A nanobody against an archaeal integrase

The target is an archaeal integrase, possibly a single domain of it: MIREFPEPLRSEVKRFLLERADRVRSEEARRNYLKVAKSLARLAGIRSLTELNRETYFRWKRVLVSEDISDFTLKAYTQYVKALIR

The starting binder is a nanobody of 120 residues: QVQLQESGGGLVQAGGSLRLSCAASGSTSLIVVMGWYRQAPGKQRELVAAISRRGRTIYANSVKGRFTISRDNAANTVYLQMNSLKPEDTAVYYCNVILKLSPNRVLEYWGQGTQVTVSS

Computed backbone of the complex, before any changes:
């Protein structure tokens, strides 16, 4: 069973957003980062941002491309994950 | 349960081409992604390419423009066309599929692998 938003991932993403409050200003953008982080847990079993690497990124990405989402959403999710890696 | 059968590997000179095939049998209606991984001696297994049922594709940067993945949904078969082969493409290539049992439950199945050897 995959937990919806496991720790320490949840706290790590919230800290990321606090540190970038001047660049991630809208509540919608913050919610989107949280949605994307949840997808990392759900689709790839990631429980911490420290687990993100080339292997786990592609584990997530290949499941993501199977989702019933628009190409726009797929591209957006990809860009959000790349920002979390940095 | 899914069974995977790879074919099409072999020995080829640099600059040559090979086409890999992987046929899936068993509980194939649940397959949502098919793809190829490779593992060279002493290296970690890495994604080469993947394709969703809807035709979305992913390629490793090292193979973009040289390799093309495609699938035949009716035959439950995925193909990898490998052109402009280089010695660094030498590896065991593994077919991989993802089954989606529910929105939150996925399973992976792996083939036994097929050797690709590119001589200089």
């Amino acid at each position: 069973m995959i937990r919806e938003f496991p720790e320490p991932l949840r706290s790590e993403v919230k800290r990321f957003l606090l540190e970038r409050a001047d660049r991630v200003r809208s509540e919608e953008a913050r919610r989107n980062y949280l949605k994307v982080a949840k997808s990392l847990a759900r689709l790839a079993g990631i429980r911490s941002l420290t687990e993100l690497n080339r292997e786990t990124y592609f584990r997530w990405k290949r499941v993501l491309v199977s989702e019933d989402i628009s190409d726009f959403t797929l591209k957006a999710y990809t860009q959000y994950v790349k920002a979390l890696i940095r | 349960q899914v069974q995977l059968q790879e074919s099409g590997g072999g020995l080829v000179q640099a600059g040559g081409s090979l086409r890999l095939s992987c046929a899936a049998s068993g509980s194939t209606s649940l397959i949502v992604v098919m793809g190829w991984y490779r593992q060279a001696p002493g290296k970690q297994r890495e994604l080469v390419a993947a394709i969703s049922r809807r035709g979305r594709t992913i390629y490793a940067n090292s193979v973009k423009g040289r390799f093309t993945i495609s699938r035949d949904n009716a035959a439950n078969t995925v193909y990898l066309q490998m052109n402009s082969l280089k010695p660094e493409d030498t590896a065991v290539y593994y077919c991989n599929v993802i089954l989606k049992l529910s929105p939150n439950r996925v399973l992976e199945y792996w083939g036994q692998g097929t050797q690709v050897t590119v001589s200089s």

Numbering is sequential along each chain, not by an antibody scheme. The site centres on the target helix bearing Phe58, Arg62, Val65 and Ser66, with the following loop (Glu67 to Ser70) and, on another helix, Arg42 and Leu43. All structures and effects on binding here are computed estimates, not measurements. Every mutation is in the binder, and each mutant is built on the running best.

The combination p.Ser52Thr, p.Ile58Leu and p.Glu108Asp seems, in the model, to diminish affinity. In CDR2, Thr52 adds target Ser66 to its packing on Val65, but Leu58 loses target Phe58 and Lys61, and binder Arg56 loses backbone hydrogen bonds to the target. In CDR3, Asp108 pairs with target Arg59 as well as Arg62. The lost contacts may outweigh these additions.

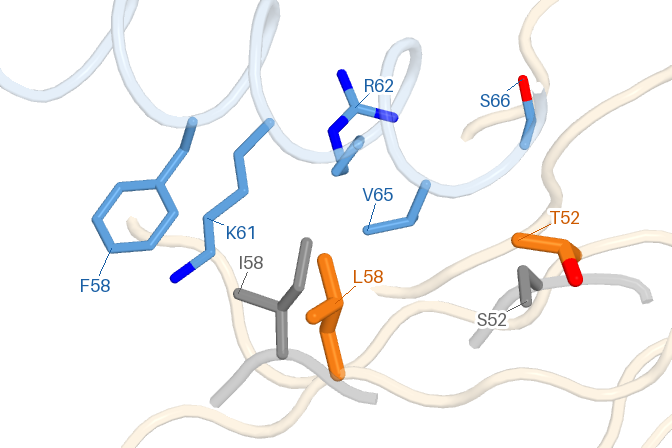
Binder p.Ile58Leu and p.Ser52Thr by target Phe58, Lys61, Arg62, Val65 and Ser66, with old side chains gray, new ones orange and target residues blue. Here and below, any dashes link polar atoms that lie close in one sampled model; the discussion ignores those that don't recur across predictions.

Compared with the running best, the binder carrying p.Val32Ile and p.Asn96Glu shows a predicted loss of affinity. CDR1 residue 32 still packs on target Ser66, while CDR3 residue 96 trades a hydrogen bond to target Arg62 for a salt bridge. Complementary charge is apparently not enough, and contacts with target Phe58 and Arg42 lapse elsewhere.

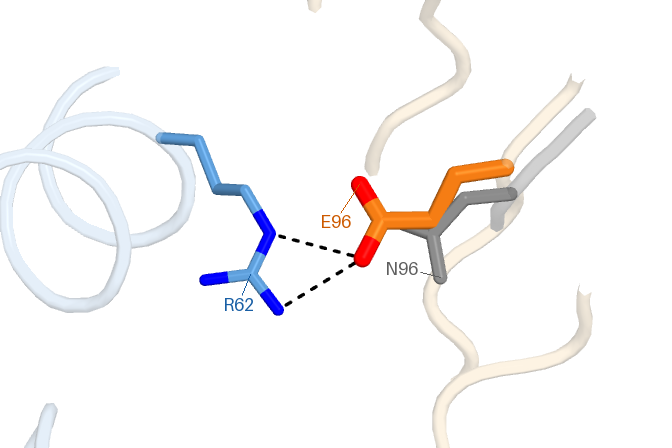
Binder p.Asn96Glu beside target Arg62.

Modelling p.Val106Tyr suggests better binding. The CDR3 valine only grazes target Val63, whereas tyrosine packs on Leu43 and Val63 and hydrogen-bonds to Glu67. A long ring with a polar tip seems well matched to a greasy patch edged by an acid. This mutant becomes the running best.

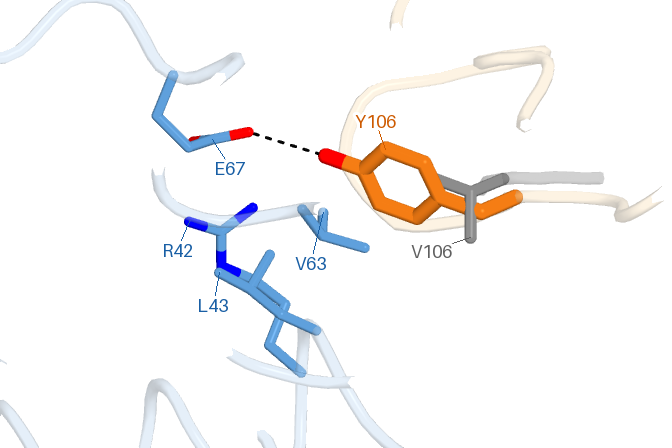
Binder p.Val106Tyr with target Arg42, Leu43, Val63 and Glu67.

Together, p.Tyr106Val and p.Glu108Asp are predicted to diminish affinity. Asp108 keeps the salt bridge to target Arg62, but Val106 makes no lasting contact, so removing the tyrosine is the likelier cause.

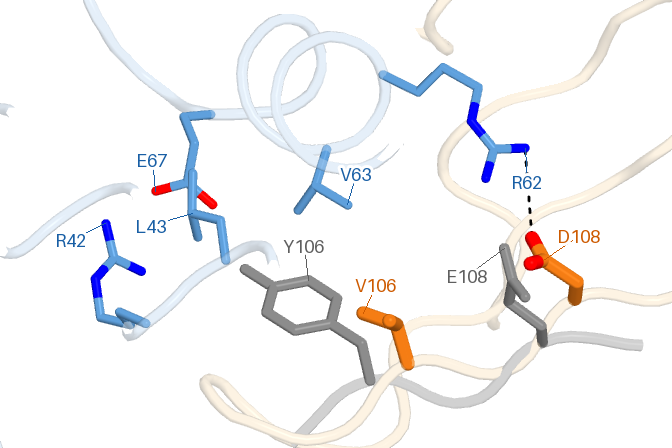
Binder p.Tyr106Val and p.Glu108Asp with target Arg42, Leu43, Arg62, Val63 and Glu67.

With p.Ser52Thr, p.Ile58Leu and p.Pro103Tyr, the binder shows a computed gain in affinity. Thr52 again reaches target Ser66, and Leu58 loses Phe58 but now retains Lys61. In CDR3, Tyr103 keeps proline's backbone hydrogen bond to target Arg42 and adds packing and a further hydrogen bond. Aromatic rings often pack well against arginine, though no mutation is isolated here. All three are carried forward.

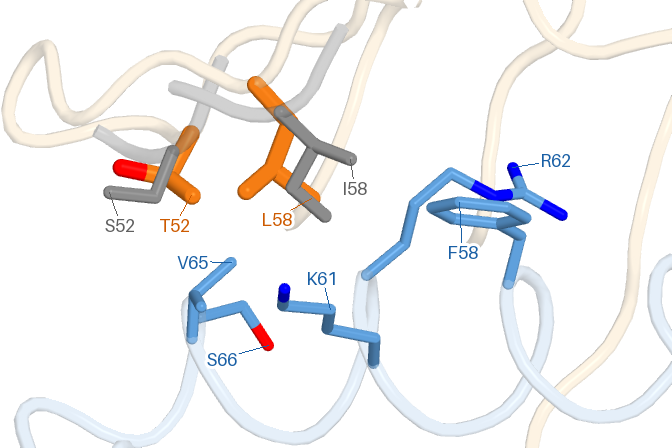
Binder p.Ile58Leu and p.Ser52Thr with target Phe58, Lys61, Arg62, Val65 and Ser66.

Modelling p.Leu58Asp with p.Asn96Tyr suggests poorer binding. Leucine lies against target Lys61, Arg62 and Val65, but aspartate only brushes Val65. Tyr96 packs on target Arg62 without asparagine's hydrogen bond, and the pose shifts. Either loss could be responsible.

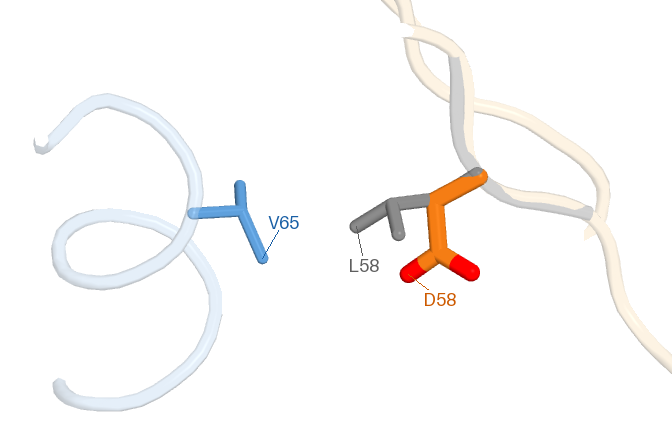
Binder p.Leu58Asp near target Val65, with the old binder superposed on the new pose.

The pair p.Val32Ile and p.Leu58Ser is predicted to diminish affinity sharply. Ile32 adds contact with target Val63, but Ser58 has no stable partner. Position 58 probably needs enough hydrocarbon to cover target Val65 and the aliphatic stems of Lys61 and Arg62.

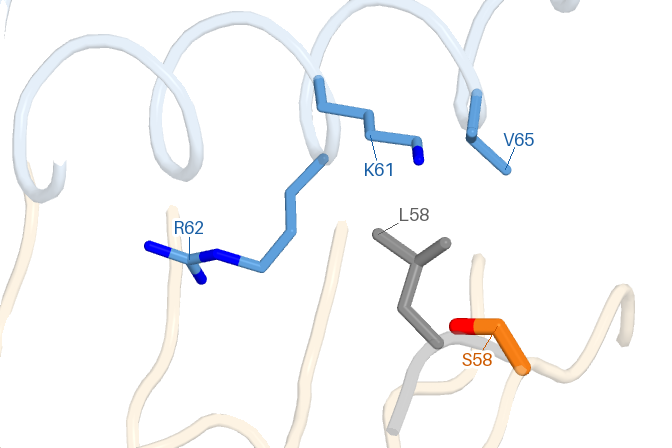
Binder p.Leu58Ser with target Lys61, Arg62 and Val65.

Against the running best, the mutant carrying p.Leu58Phe and p.Ile98Val shows a predicted loss of affinity. Phe58 of the binder leaves target Lys61 and Arg62, packing on Val65 and Leu74 in a shifted pose. In CDR3, the shorter Val98 scarcely reaches target Arg62 and Val63, where isoleucine packs. Both changes are hydrophobic, so shape seems to matter too.

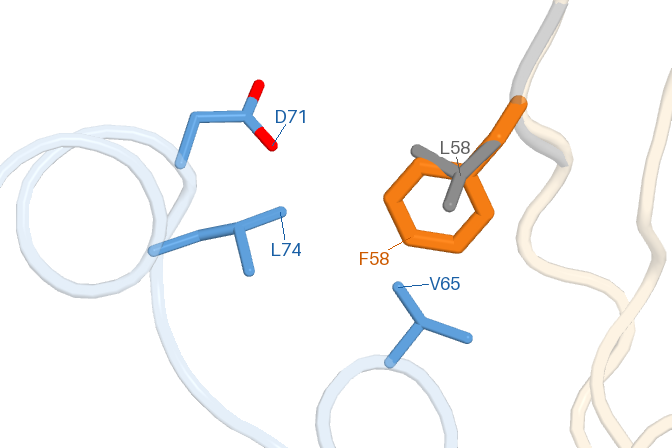
Binder p.Leu58Phe near target Val65, Asp71 and Leu74, with the old binder superposed on the new pose.

Modelling p.Tyr103Phe suggests essentially unchanged binding. The hydroxyl's hydrogen bond to target Arg42 goes, while ring packing and the backbone bond remain, implying that the hydroxyl adds little. The running best keeps tyrosine.

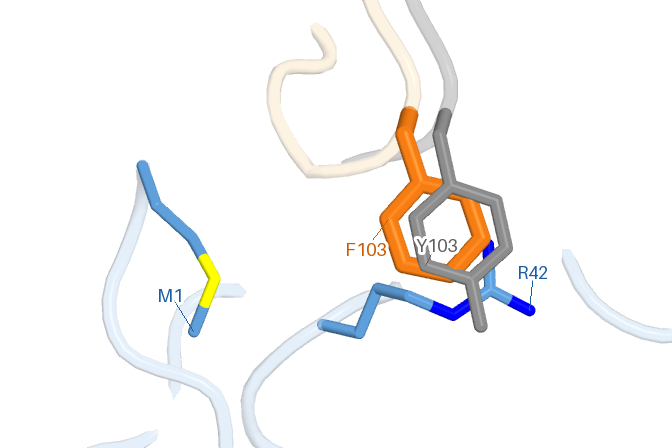
Binder p.Tyr103Phe with target Met1 and Arg42.

The set p.Arg56Lys, p.Tyr103Phe and p.Glu108Leu seems, by prediction, to diminish affinity. In CDR2, Lys56 preserves the salt bridge to target Asp71 but not arginine's hydrogen bond to the Ile69 backbone. Leu108 packs on target Arg59 and gives up the salt bridge to Arg62. Since Phe103 alone is neutral, these polar losses are the likelier explanation.

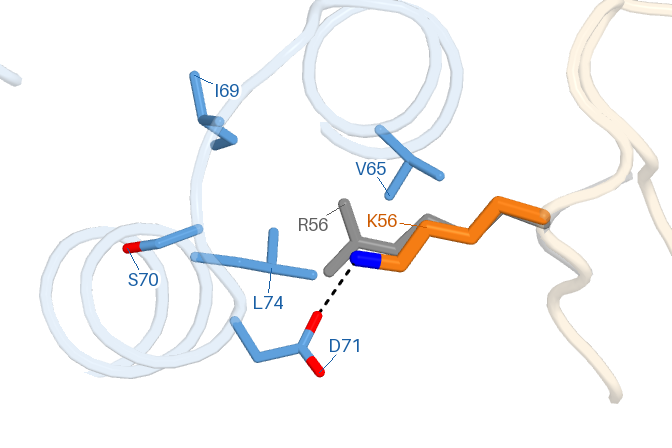
Binder p.Arg56Lys with target Val65, Ile69, Ser70, Asp71 and Leu74.

The binder carrying p.Asn96Trp and p.Lys100Asn shows a large predicted loss of affinity. It cannot be placed reliably, so its contacts are unknown. Tryptophan may crowd target Arg62, which Asn96 hydrogen-bonds, and asparagine cannot replace the salt bridge from CDR3 Lys100 to target Glu67.

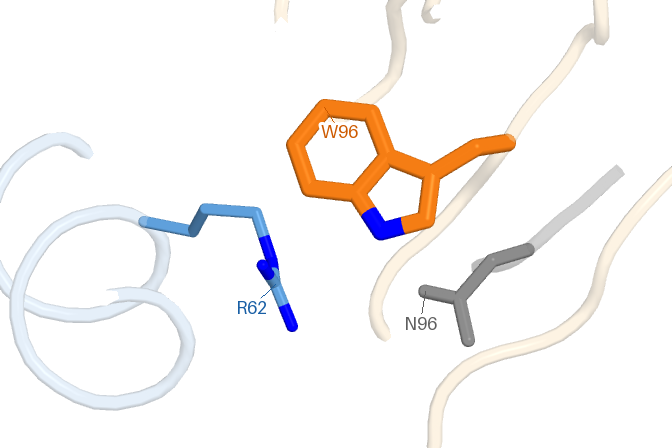
Binder p.Asn96Trp beside target Arg62.

Modelling p.Thr52Ile suggests much poorer binding. Both residues pack on target Val65 and Ser66, so the contacts do not explain the drop. The position may lack room or favor a hydroxyl.

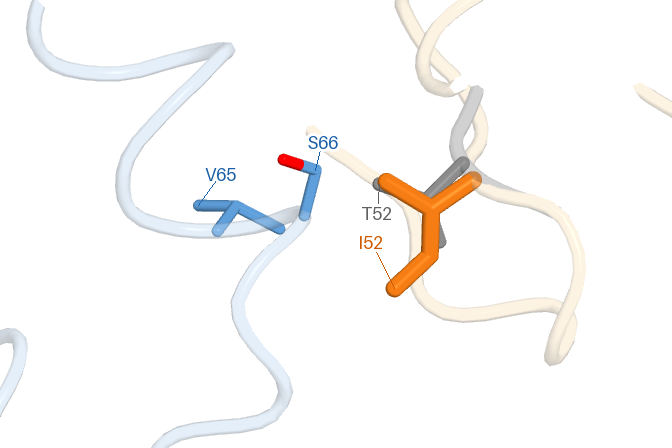
Binder p.Thr52Ile with target Val65 and Ser66.

Together, p.Val32Ser and p.Tyr106Leu are expected to diminish affinity greatly. Ser32 keeps little of valine's contact with target Ser66. Leu106 still packs on target Leu43 but loses Val63 and the hydrogen bond to Glu67. Both positions plausibly suffer from shorter reach or reduced bulk.

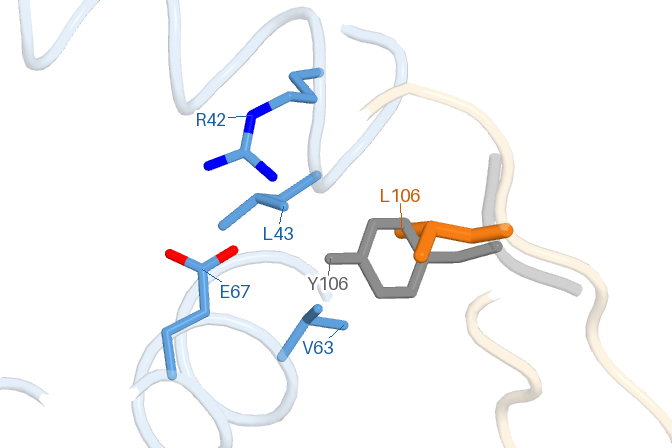
Binder p.Tyr106Leu with target Arg42, Leu43, Val63 and Glu67.

Relative to the running best, the binder with p.Val33Asn and p.Glu108Asp shows a predicted gain in affinity. In CDR1, valine merely packs on target Arg62, whereas the asparagine amide also hydrogen-bonds to its backbone and side chain and to Ser66. Residue 108 moves its salt bridge from target Arg62 to Arg59, and the backbone of binder Val32 bonds to Ser66. The new polar network is a plausible cause, but the mutations are not separated. Both are carried forward.

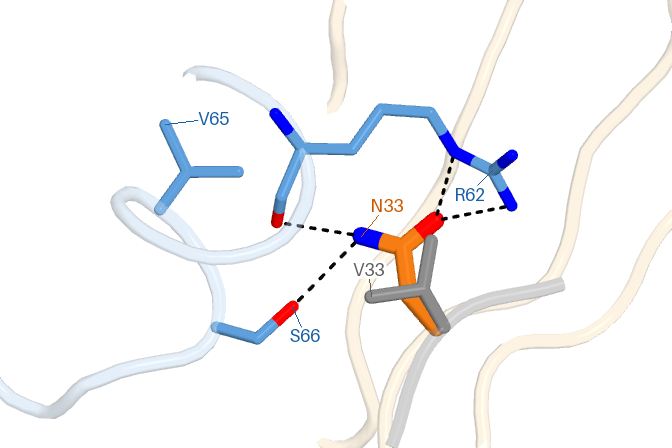
Binder p.Val33Asn with target Arg62, Val65 and Ser66.

Modelling p.Tyr103Trp suggests binding stays about the same. Like phenylalanine, tryptophan retains the packing and backbone bond to target Arg42, so the choice of ring seems unimportant. Tyrosine stays.

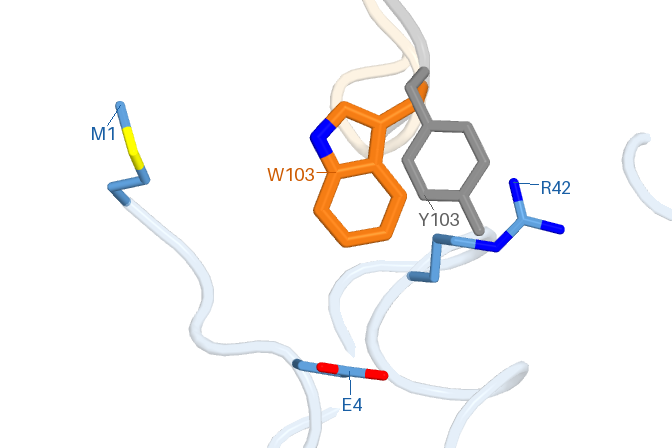
Binder p.Tyr103Trp with target Met1, Glu4 and Arg42.

The mutation p.Thr52Met is predicted to diminish affinity severely. Methionine still packs on target Val65 and Ser66, but binder Val32 loses its backbone bond to Ser66. As with isoleucine, a larger nonpolar side chain may fit poorly here.

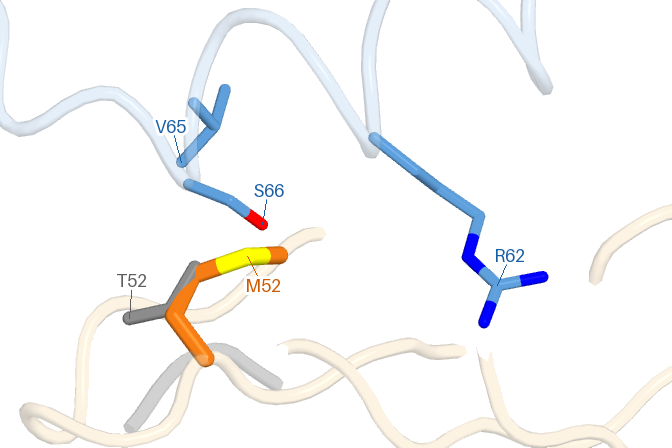
Binder p.Thr52Met with target Arg62, Val65 and Ser66.

The best design overall carries p.Val33Asn, p.Ser52Thr, p.Ile58Leu, p.Pro103Tyr, p.Val106Tyr and p.Glu108Asp. It has a confidently modelled interface and is predicted to bind far better than the start: QVQLQESGGGLVQAGGSLRLSCAASGSTSLIVNMGWYRQAPGKQRELVAAITRRGRTLYANSVKGRFTISRDNAANTVYLQMNSLKPEDTAVYYCNVILKLSYNRYLDYWGQGTQVTVSS

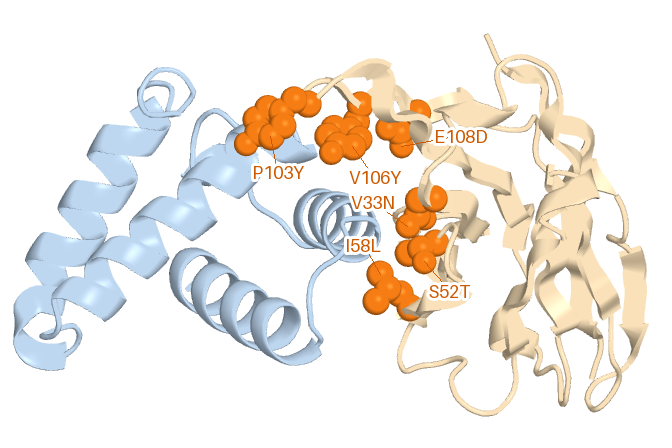
The final complex, with the target pale blue, the binder pale orange and the side chains that differ from the start as orange spheres.

The predictions favor a binder that surrounds target Arg62 with neutral hydrogen-bonding groups (Asn33, Tyr37 and Asn96) and aliphatic packing (Leu58 and Ile98). They favor a small hydroxyl-bearing residue at 52 against target Val65 and Ser66, and tyrosine at 106 to span Leu43, Val63 and Glu67. At 103, any of the three aromatics tried serves against target Arg42. The best design also keeps binder Val32 on target Ser66, and pairs Arg56, Lys100 and Asp108 with target Asp71, Glu67 and Arg59, respectively.

The clearest thing to avoid is a larger nonpolar residue at 52. On evidence from combined mutations, the predictions also disfavor small polar or aromatic residues at 58, acidic or bulky ones at 96, and shorter side chains at 98 and 106.